Interviewer: The target is a TraR/DksA family transcriptional regulator from the Telluria group, with this sequence: MNGLETQQWETLQERLRQDYAGLLAQLADETLHTAALRRPLPHETQASPSDNASQRSFEAQQMEAAAHTLQQLQSVRHALTKFAEASYGLCESCGDHIGYSRLNARPDARLCIDCQTRAELHGRPQPA

The starting minibinder is: SEEEEEEEELERMYEELAKILEQLKSGQLSSELFKGDEELYKKAKEGYKKLIEAAKIFLEILKNN

Predicted structure:
Amino acid sequence: MNGLETQQWETLQERLRQDYAGLLAQLADETLHTAALRRPLPHETQASPSDNASQRSFEAQQMEAAAHTLQQLQSVRHALTKFAEASYGLCESCGDHIGYSRLNARPDARLCIDCQTRAELHGRPQPA
Amino acid sequence: SEEEEEEEELERMYEELAKILEQLKSGQLSSELFKGDEELYKKAKEGYKKLIEAAKIFLEILKNN
């Protein structure tokens, strides 16, 4: 279906389901770790401005990891809904087959390689 | 200032977590996505529950700071 053999279709769906379940657990862990870092430090006089700045930088990195995991979760969920609609494997821009090789490497891909390349070129201005 | 930087970072963290929680409350988890694999659905459901609990803890800490 959509350029995929039945076995390829079923394998990709199962991989995405596993990814979704794993990303939920990962996001929960990242959110809890970020929350634990926000606990007030003991207010002793040995804390320095550089120590406080390092703590805030680390908190920001943890929050960025959680935000990235959320983006991955949403992308995987989107791919899973396409199985129910029988549209998985079709390029969202041109309707052509994305292809098994690309989907095997990136199961949540939305565009075929040609359309992906065009989208990247439109985001990069020509000289002048 | 150091206080303004800390407040801005706290607001960013609050906004990101509120966005995560809102996405999860909107019914991100559906049994239709796992049709035919009830064991994986139960695992995903447990992860979802843990995430909601973690998000609530984080929001409580932010409000008390």

Designer: All structures and effects here are computed, not measured, and come from comparing predicted interfaces.

Interviewer: What happens when the binder carries p.Leu33Val, p.Leu40Ala and p.Gly47Ser?

Designer: The predicted effect is negative. Leu33 lies in the loop between the binder's two helices, the others in the second helix. Neither version docks reliably, so contacts cannot explain the loss. The starting sequence remains the working design.

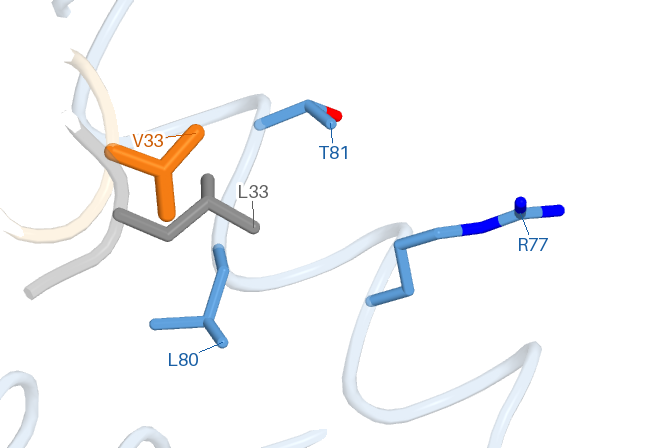
Binder p.Leu33Val near target Arg77, Leu80 and Thr81, with the old side chain gray, the new orange and target residues blue. Only one of the repeated predictions is pictured each time, with dashes for its possible hydrogen bonds; a bond that most other predictions lack is treated as absent in the text.

Interviewer: And p.Glu6Ile, p.Gln28Glu and p.Phe34Trp?

Designer: The modelled interface is essentially unchanged. With one substitution in the first helix and two in the loop, the binder still has no settled position. None is kept.

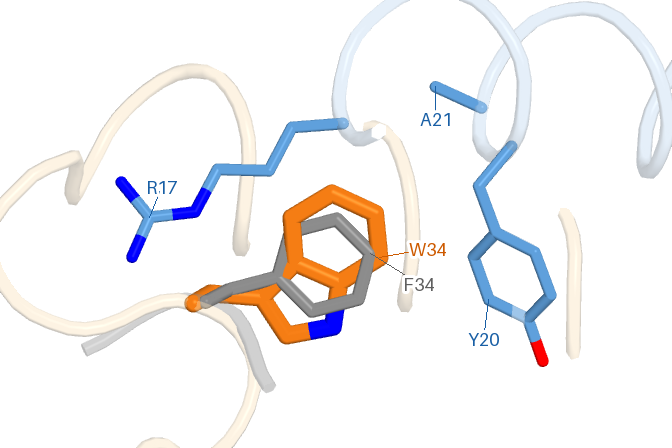
Binder p.Phe34Trp with target Arg17, Tyr20 and Ala21.

Interviewer: What about p.Glu9Phe alone?

Designer: It is expected to help. A credible complex appears, although Phe9, in the first helix, makes no consistent target contact. Replacing a charge with an aromatic ring may favor this arrangement indirectly, but the contacts don't show how. This becomes the working design.

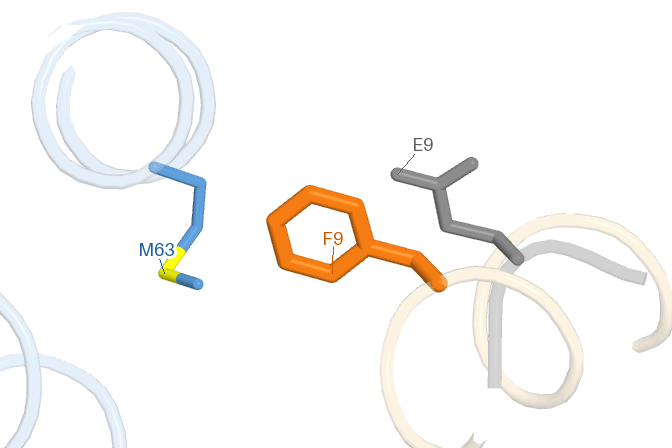
Binder p.Glu9Phe near target Met63, with the old binder laid onto the new pose.

Interviewer: How do p.Ile20Leu, p.Leu29Gln and p.Ala54Leu fare?

Designer: The modelled interface deteriorates sharply, and docking becomes uncertain. Binder Ile20 had rested against target Leu27 and Leu70, binder Leu29 against target Arg77, Leu80 and Thr81, and binder Ala54 against target Thr31 and Leu32. Three packing sites change together, so none can be singled out.

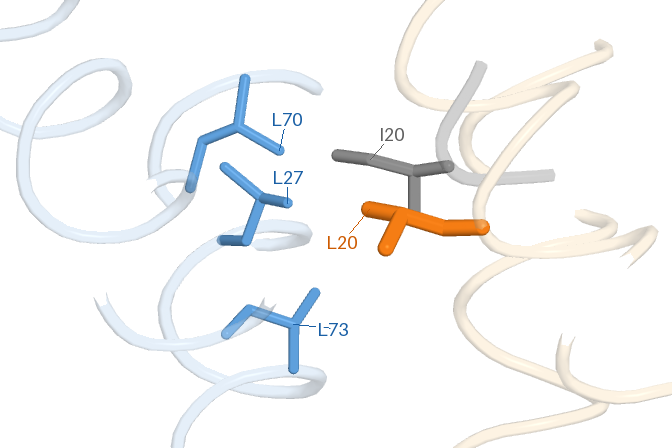
Binder p.Ile20Leu with target Leu27, Leu70 and Leu73, the mutant laid onto the earlier pose.

Interviewer: And p.Met13Tyr, p.Gly47Ala and p.Lys50Phe?

Designer: They are expected to hurt badly, leaving no dependable complex. Met13 had contacted the target's Met63, Lys50 its Ala28 and Leu32, and Gly47 had grazed its Leu24 and Ala28. Rigid rings may fit poorly where flexible chains lay, but the mutant doesn't separate the causes.

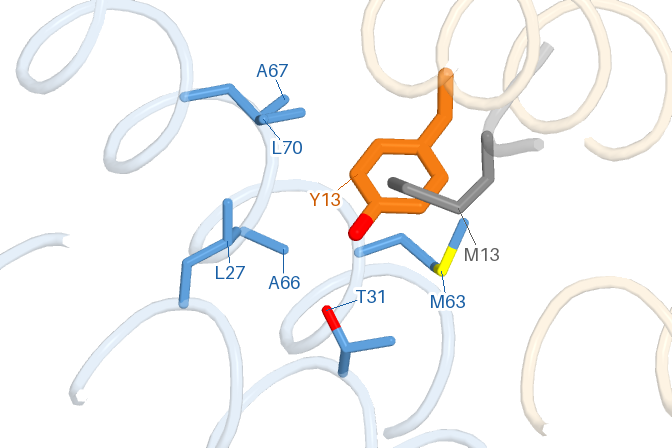
Binder p.Met13Tyr with target Leu27, Thr31, Met63, Ala66, Ala67 and Leu70.

Interviewer: What does p.Ile57Asp do?

Designer: It is expected to reduce affinity greatly. Ile57, in the second helix, had leaned on target Ala35 and Arg39, and with aspartate the binder no longer settles. Despite the nearby positive charge, this site seems to need nonpolar bulk, perhaps against the arginine's carbon chain.

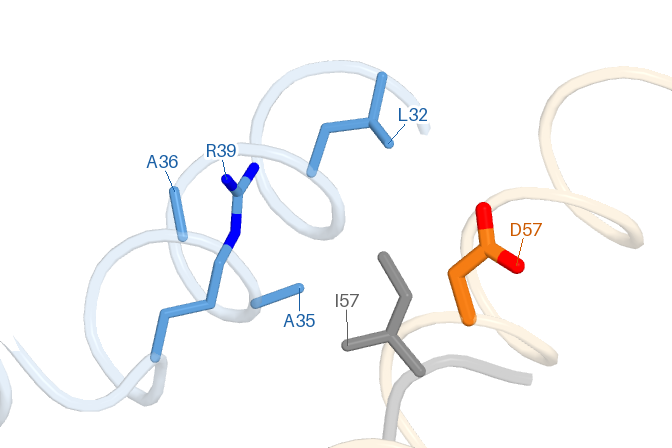
Binder p.Ile57Asp with target Leu32, Ala35, Ala36 and Arg39.

Interviewer: And p.Gly47Ile, p.Ala54Gln and p.Ile61Gln?

Designer: The predicted effect is strongly negative, with no reliable docking. Along the second helix, bulk is added at Gly47 and Ala54, while Ile61, previously against target Arg38 and Arg39, turns polar. Crowding or lost hydrophobic contact could each contribute.

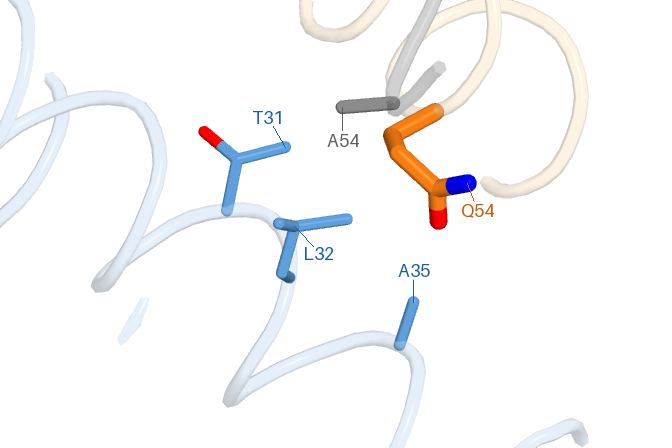
Binder p.Ala54Gln with target Thr31, Leu32 and Ala35.

Interviewer: What about p.Ala54Met by itself?

Designer: The modelled interface deteriorates severely, and the binder's placement becomes uncertain. Alanine's methyl group had fitted against target Thr31 and Leu32. Even flexible, nonpolar methionine fares poorly, suggesting little room between the helices. The working design stands.

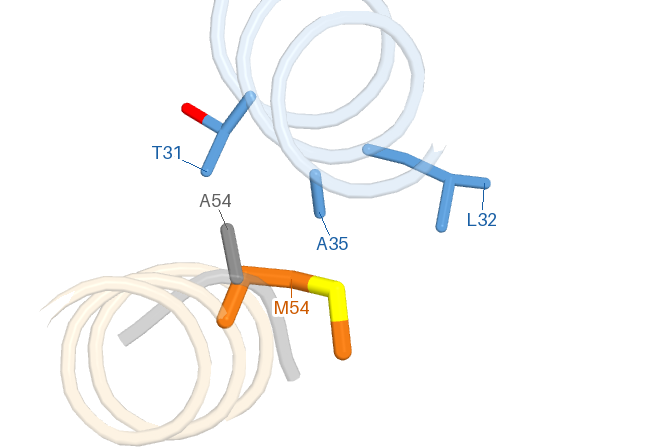
Binder p.Ala54Met with target Thr31, Leu32 and Ala35.

Interviewer: And p.Glu16Asp, p.Ile57Ser and p.Glu60Asp?

Designer: These are expected to hurt, and no trustworthy complex remains. Neither glutamate had a lasting target contact. Serine, like aspartate earlier, removes the nonpolar bulk facing target Ala35 and Arg39, making it a plausible but unproven cause.

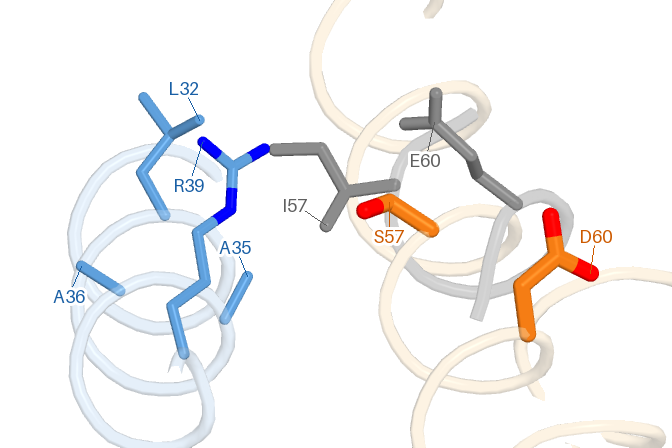
Binder p.Ile57Ser and p.Glu60Asp with target Leu32, Ala35, Ala36 and Arg39.

Interviewer: What comes of p.Gly27Thr, p.Leu29Ile and p.Asn65Gln?

Designer: The modelled interface improves. Thr27 reaches target Arg77, where glycine had no stable contact. Residue 29 moves from the target's Arg77, Leu80 and Thr81 to its Tyr20 and Leu24, and binder Leu33 now meets that arginine. Terminal Gln65 gains a hydrogen bond to the backbone of target Arg38. Binder Glu2 also pairs with target Arg56, while binder Leu17 and Lys50 lose packing. The credit cannot be divided, and all three enter the working design.

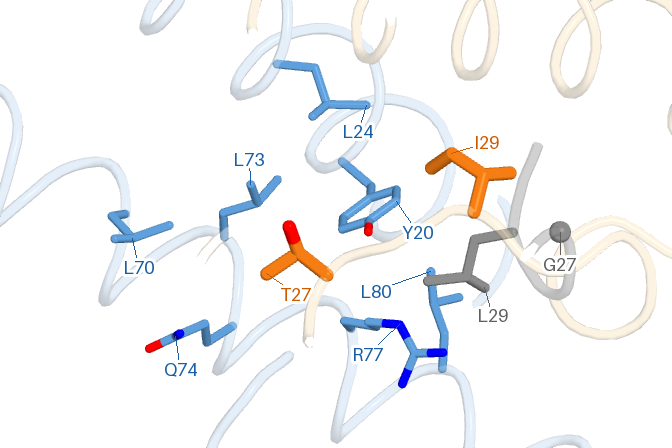
Binder p.Leu29Ile and p.Gly27Thr with target Tyr20, Leu24, Leu70, Leu73, Gln74, Arg77 and Leu80.

Interviewer: And p.Glu6Phe, p.Ala55Lys and p.Phe58Met?

Designer: They are expected to reduce affinity substantially. Phe6 touches target Arg38 but cannot replace glutamate's salt bridges to it and target Arg56. Met58 loses phenylalanine's packing on target Thr31, Thr34, Ala35 and Met63, and Lys55 loses a faint contact. The binder shifts, probably because two anchors go at once.

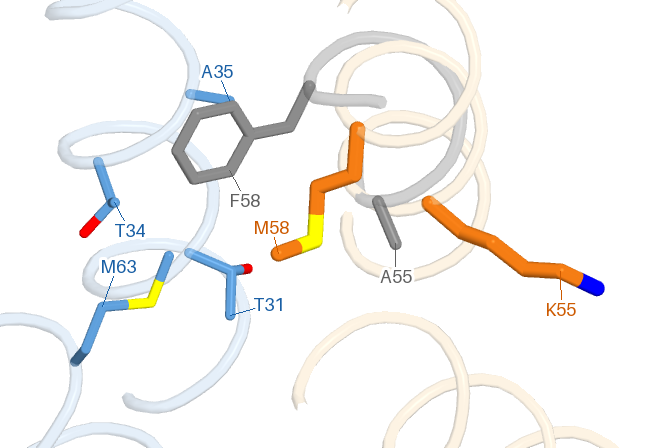
Binder p.Phe58Met and p.Ala55Lys with target Thr31, Thr34, Ala35 and Met63.

Interviewer: How about p.Phe9Trp, p.Glu16Gln and p.Asp37Leu?

Designer: The predicted effect is heavily negative, and docking turns unreliable. In the working design, Phe9 now lies on target Arg56, Glu59 and Ala60, where tryptophan may be too large. Glu16 only brushes target Met63. Removing Asp37's charge near target Glu14 should ease repulsion, but any benefit is hidden.

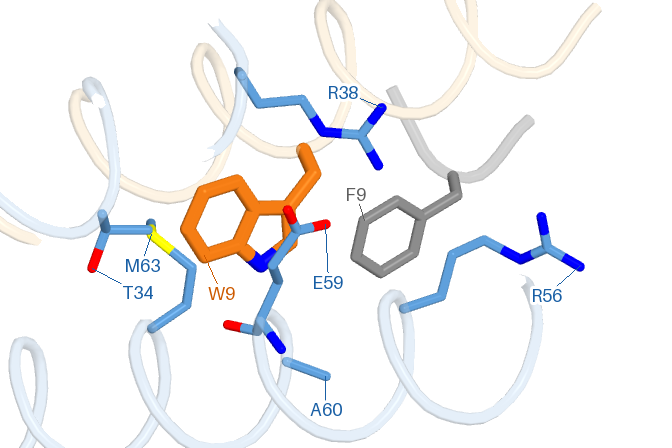
Binder p.Phe9Trp near target Arg56, Glu59 and Ala60, the mutant laid onto the earlier pose.

Interviewer: And p.Met13Trp, p.Gln28Glu and p.Glu32Ile?

Designer: They are expected to hurt considerably. Trp13 trades the target's Met63 for its Thr31, Ala66 and Ala67, while Ile32 just grazes its Ala84. Glu28 loses a backbone hydrogen bond with target Arg77, and binder Phe9, Leu33 and Tyr48 each lose a contact. The new packing apparently fails to compensate.

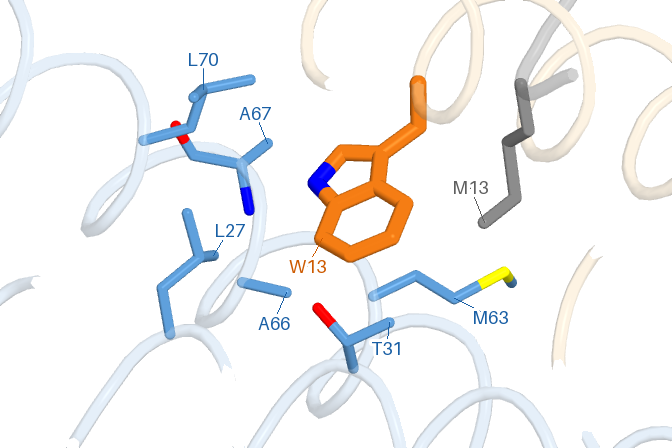
Binder p.Met13Trp near target Thr31, Met63, Ala66 and Ala67, with the old binder laid onto the new pose.

Interviewer: What about p.Glu6Asp, p.Ile20Met and p.Leu33Asp?

Designer: Together they are expected to enhance affinity. Asp6 keeps the salt bridge to target Arg56 but loses the one to target Arg38, and Met20 preserves packing on target Leu70. Asp33 exchanges packing on target Arg77, Leu80 and Thr81 for a salt bridge with that arginine, while binder Phe34 reaches target Leu80. Which change matters most is unclear, and all join the working design.

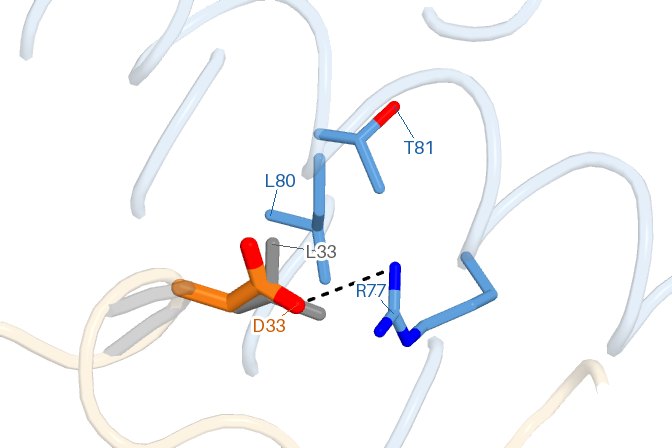
Binder p.Leu33Asp with target Arg77, Leu80 and Thr81.

Interviewer: And p.Ser26Asp, p.Tyr48His and p.Ala54Phe?

Designer: The modelled interface deteriorates markedly, with no settled placement. Ser26 had skimmed target Gln74 and Arg77, and Tyr48 had covered target Leu24. Phenylalanine facing target Thr31 and Leu32 fits the earlier suggestion of crowding at binder position 54, though the others may contribute.

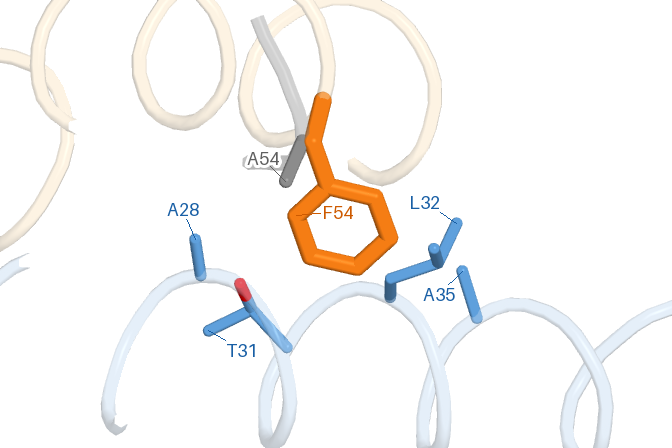
Binder p.Ala54Phe with target Ala28, Thr31, Leu32 and Ala35.

Interviewer: What follows from p.Thr27Ser, p.Leu40Phe and p.Ala44Glu?

Designer: A large negative effect is predicted, and the complex becomes uncertain. Thr27 had a backbone hydrogen bond with the target's Tyr20 and touched its Leu73 and Gln74. Leu40 lay against its Arg17 and Gln18, and Ala44 against its Tyr20. A lost methyl, a bulkier ring or a buried charge could each disturb that fit.

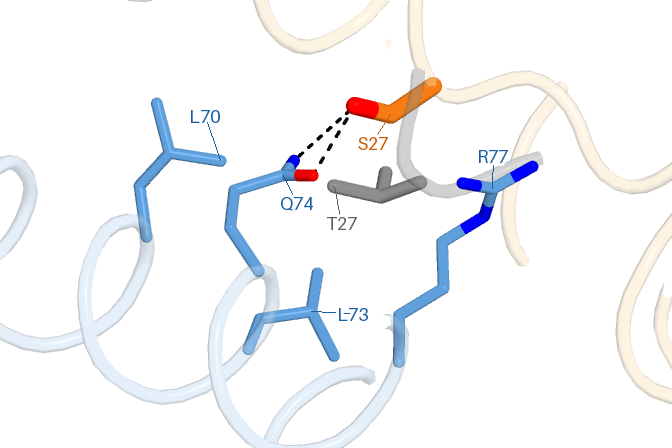
Binder p.Thr27Ser with target Leu70, Leu73, Gln74 and Arg77.

Interviewer: And p.Ile29Pro, p.Asp33Leu and p.Gly47Ala?

Designer: The modelled interface improves greatly, and all three are kept. Pro29 loses a backbone hydrogen bond to target Tyr20 but packs against both it and target Leu24, perhaps stiffening the loop, and binder Gln28 now makes that bond. Restored Leu33 gives up the salt bridge to cover target Arg77, Leu80 and Thr81. Ala47 rests on target Leu24 and Ala25, where glycine hardly made contact. Binder Asp6 also bridges to target Arg38. None is isolated, and p.Gly47Ala appeared earlier in a poor mutant, so context matters.

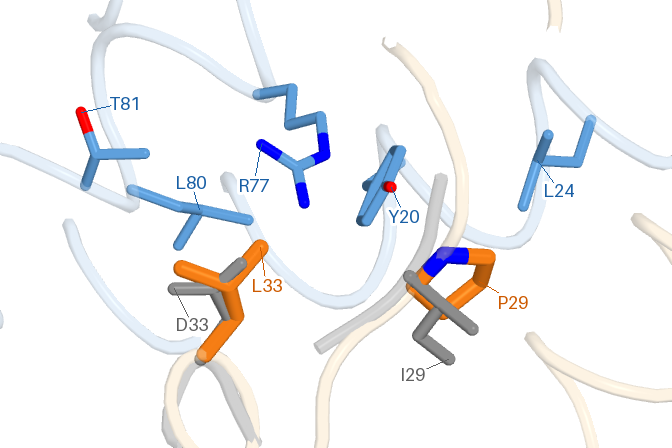
Binder p.Asp33Leu and p.Ile29Pro with target Tyr20, Leu24, Arg77, Leu80 and Thr81.

Interviewer: Which design comes out best?

Designer: That last mutant, with a confidently predicted interface far better than the start: SEEEEDEEFLERMYEELAKMLEQLKSTQPSSELFKGDEELYKKAKEAYKKLIEAAKIFLEILKNQ

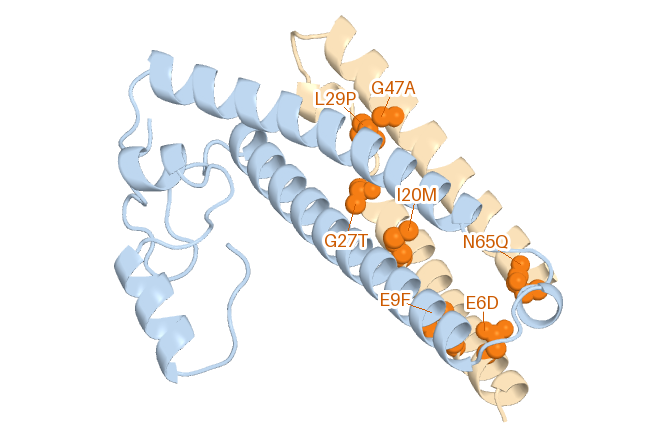
The final complex, target pale blue and binder pale orange, with side chains that differ from the start as orange spheres.

Interviewer: What does this target want from a binder?

Designer: The predictions favor two helices and a loop that all engage it. On the first helix, acidic residues at 2, 5 and 6 pair with target Arg56, and Asp6 with target Arg38 too. Phe9 adds aromatic packing, while flexible Met13 and Met20 meet target Met63 and Leu70.

In and around the loop, they favor backbone hydrogen bonds with target Arg17, Tyr20 and Arg77, supported by nonpolar packing from Pro29, Leu33 and Phe34.

The second helix suits small alanines at 44, 47 and 54, with larger hydrophobic side chains at 40, 48, 51, 58 and 61 along the target's surface from Arg17 to Arg38. The clearest things to avoid are extra bulk at binder position 54 and aspartate in place of Ile57. Larger rings at 9 and 13 also look unfavorable, though that evidence comes only from combined substitutions.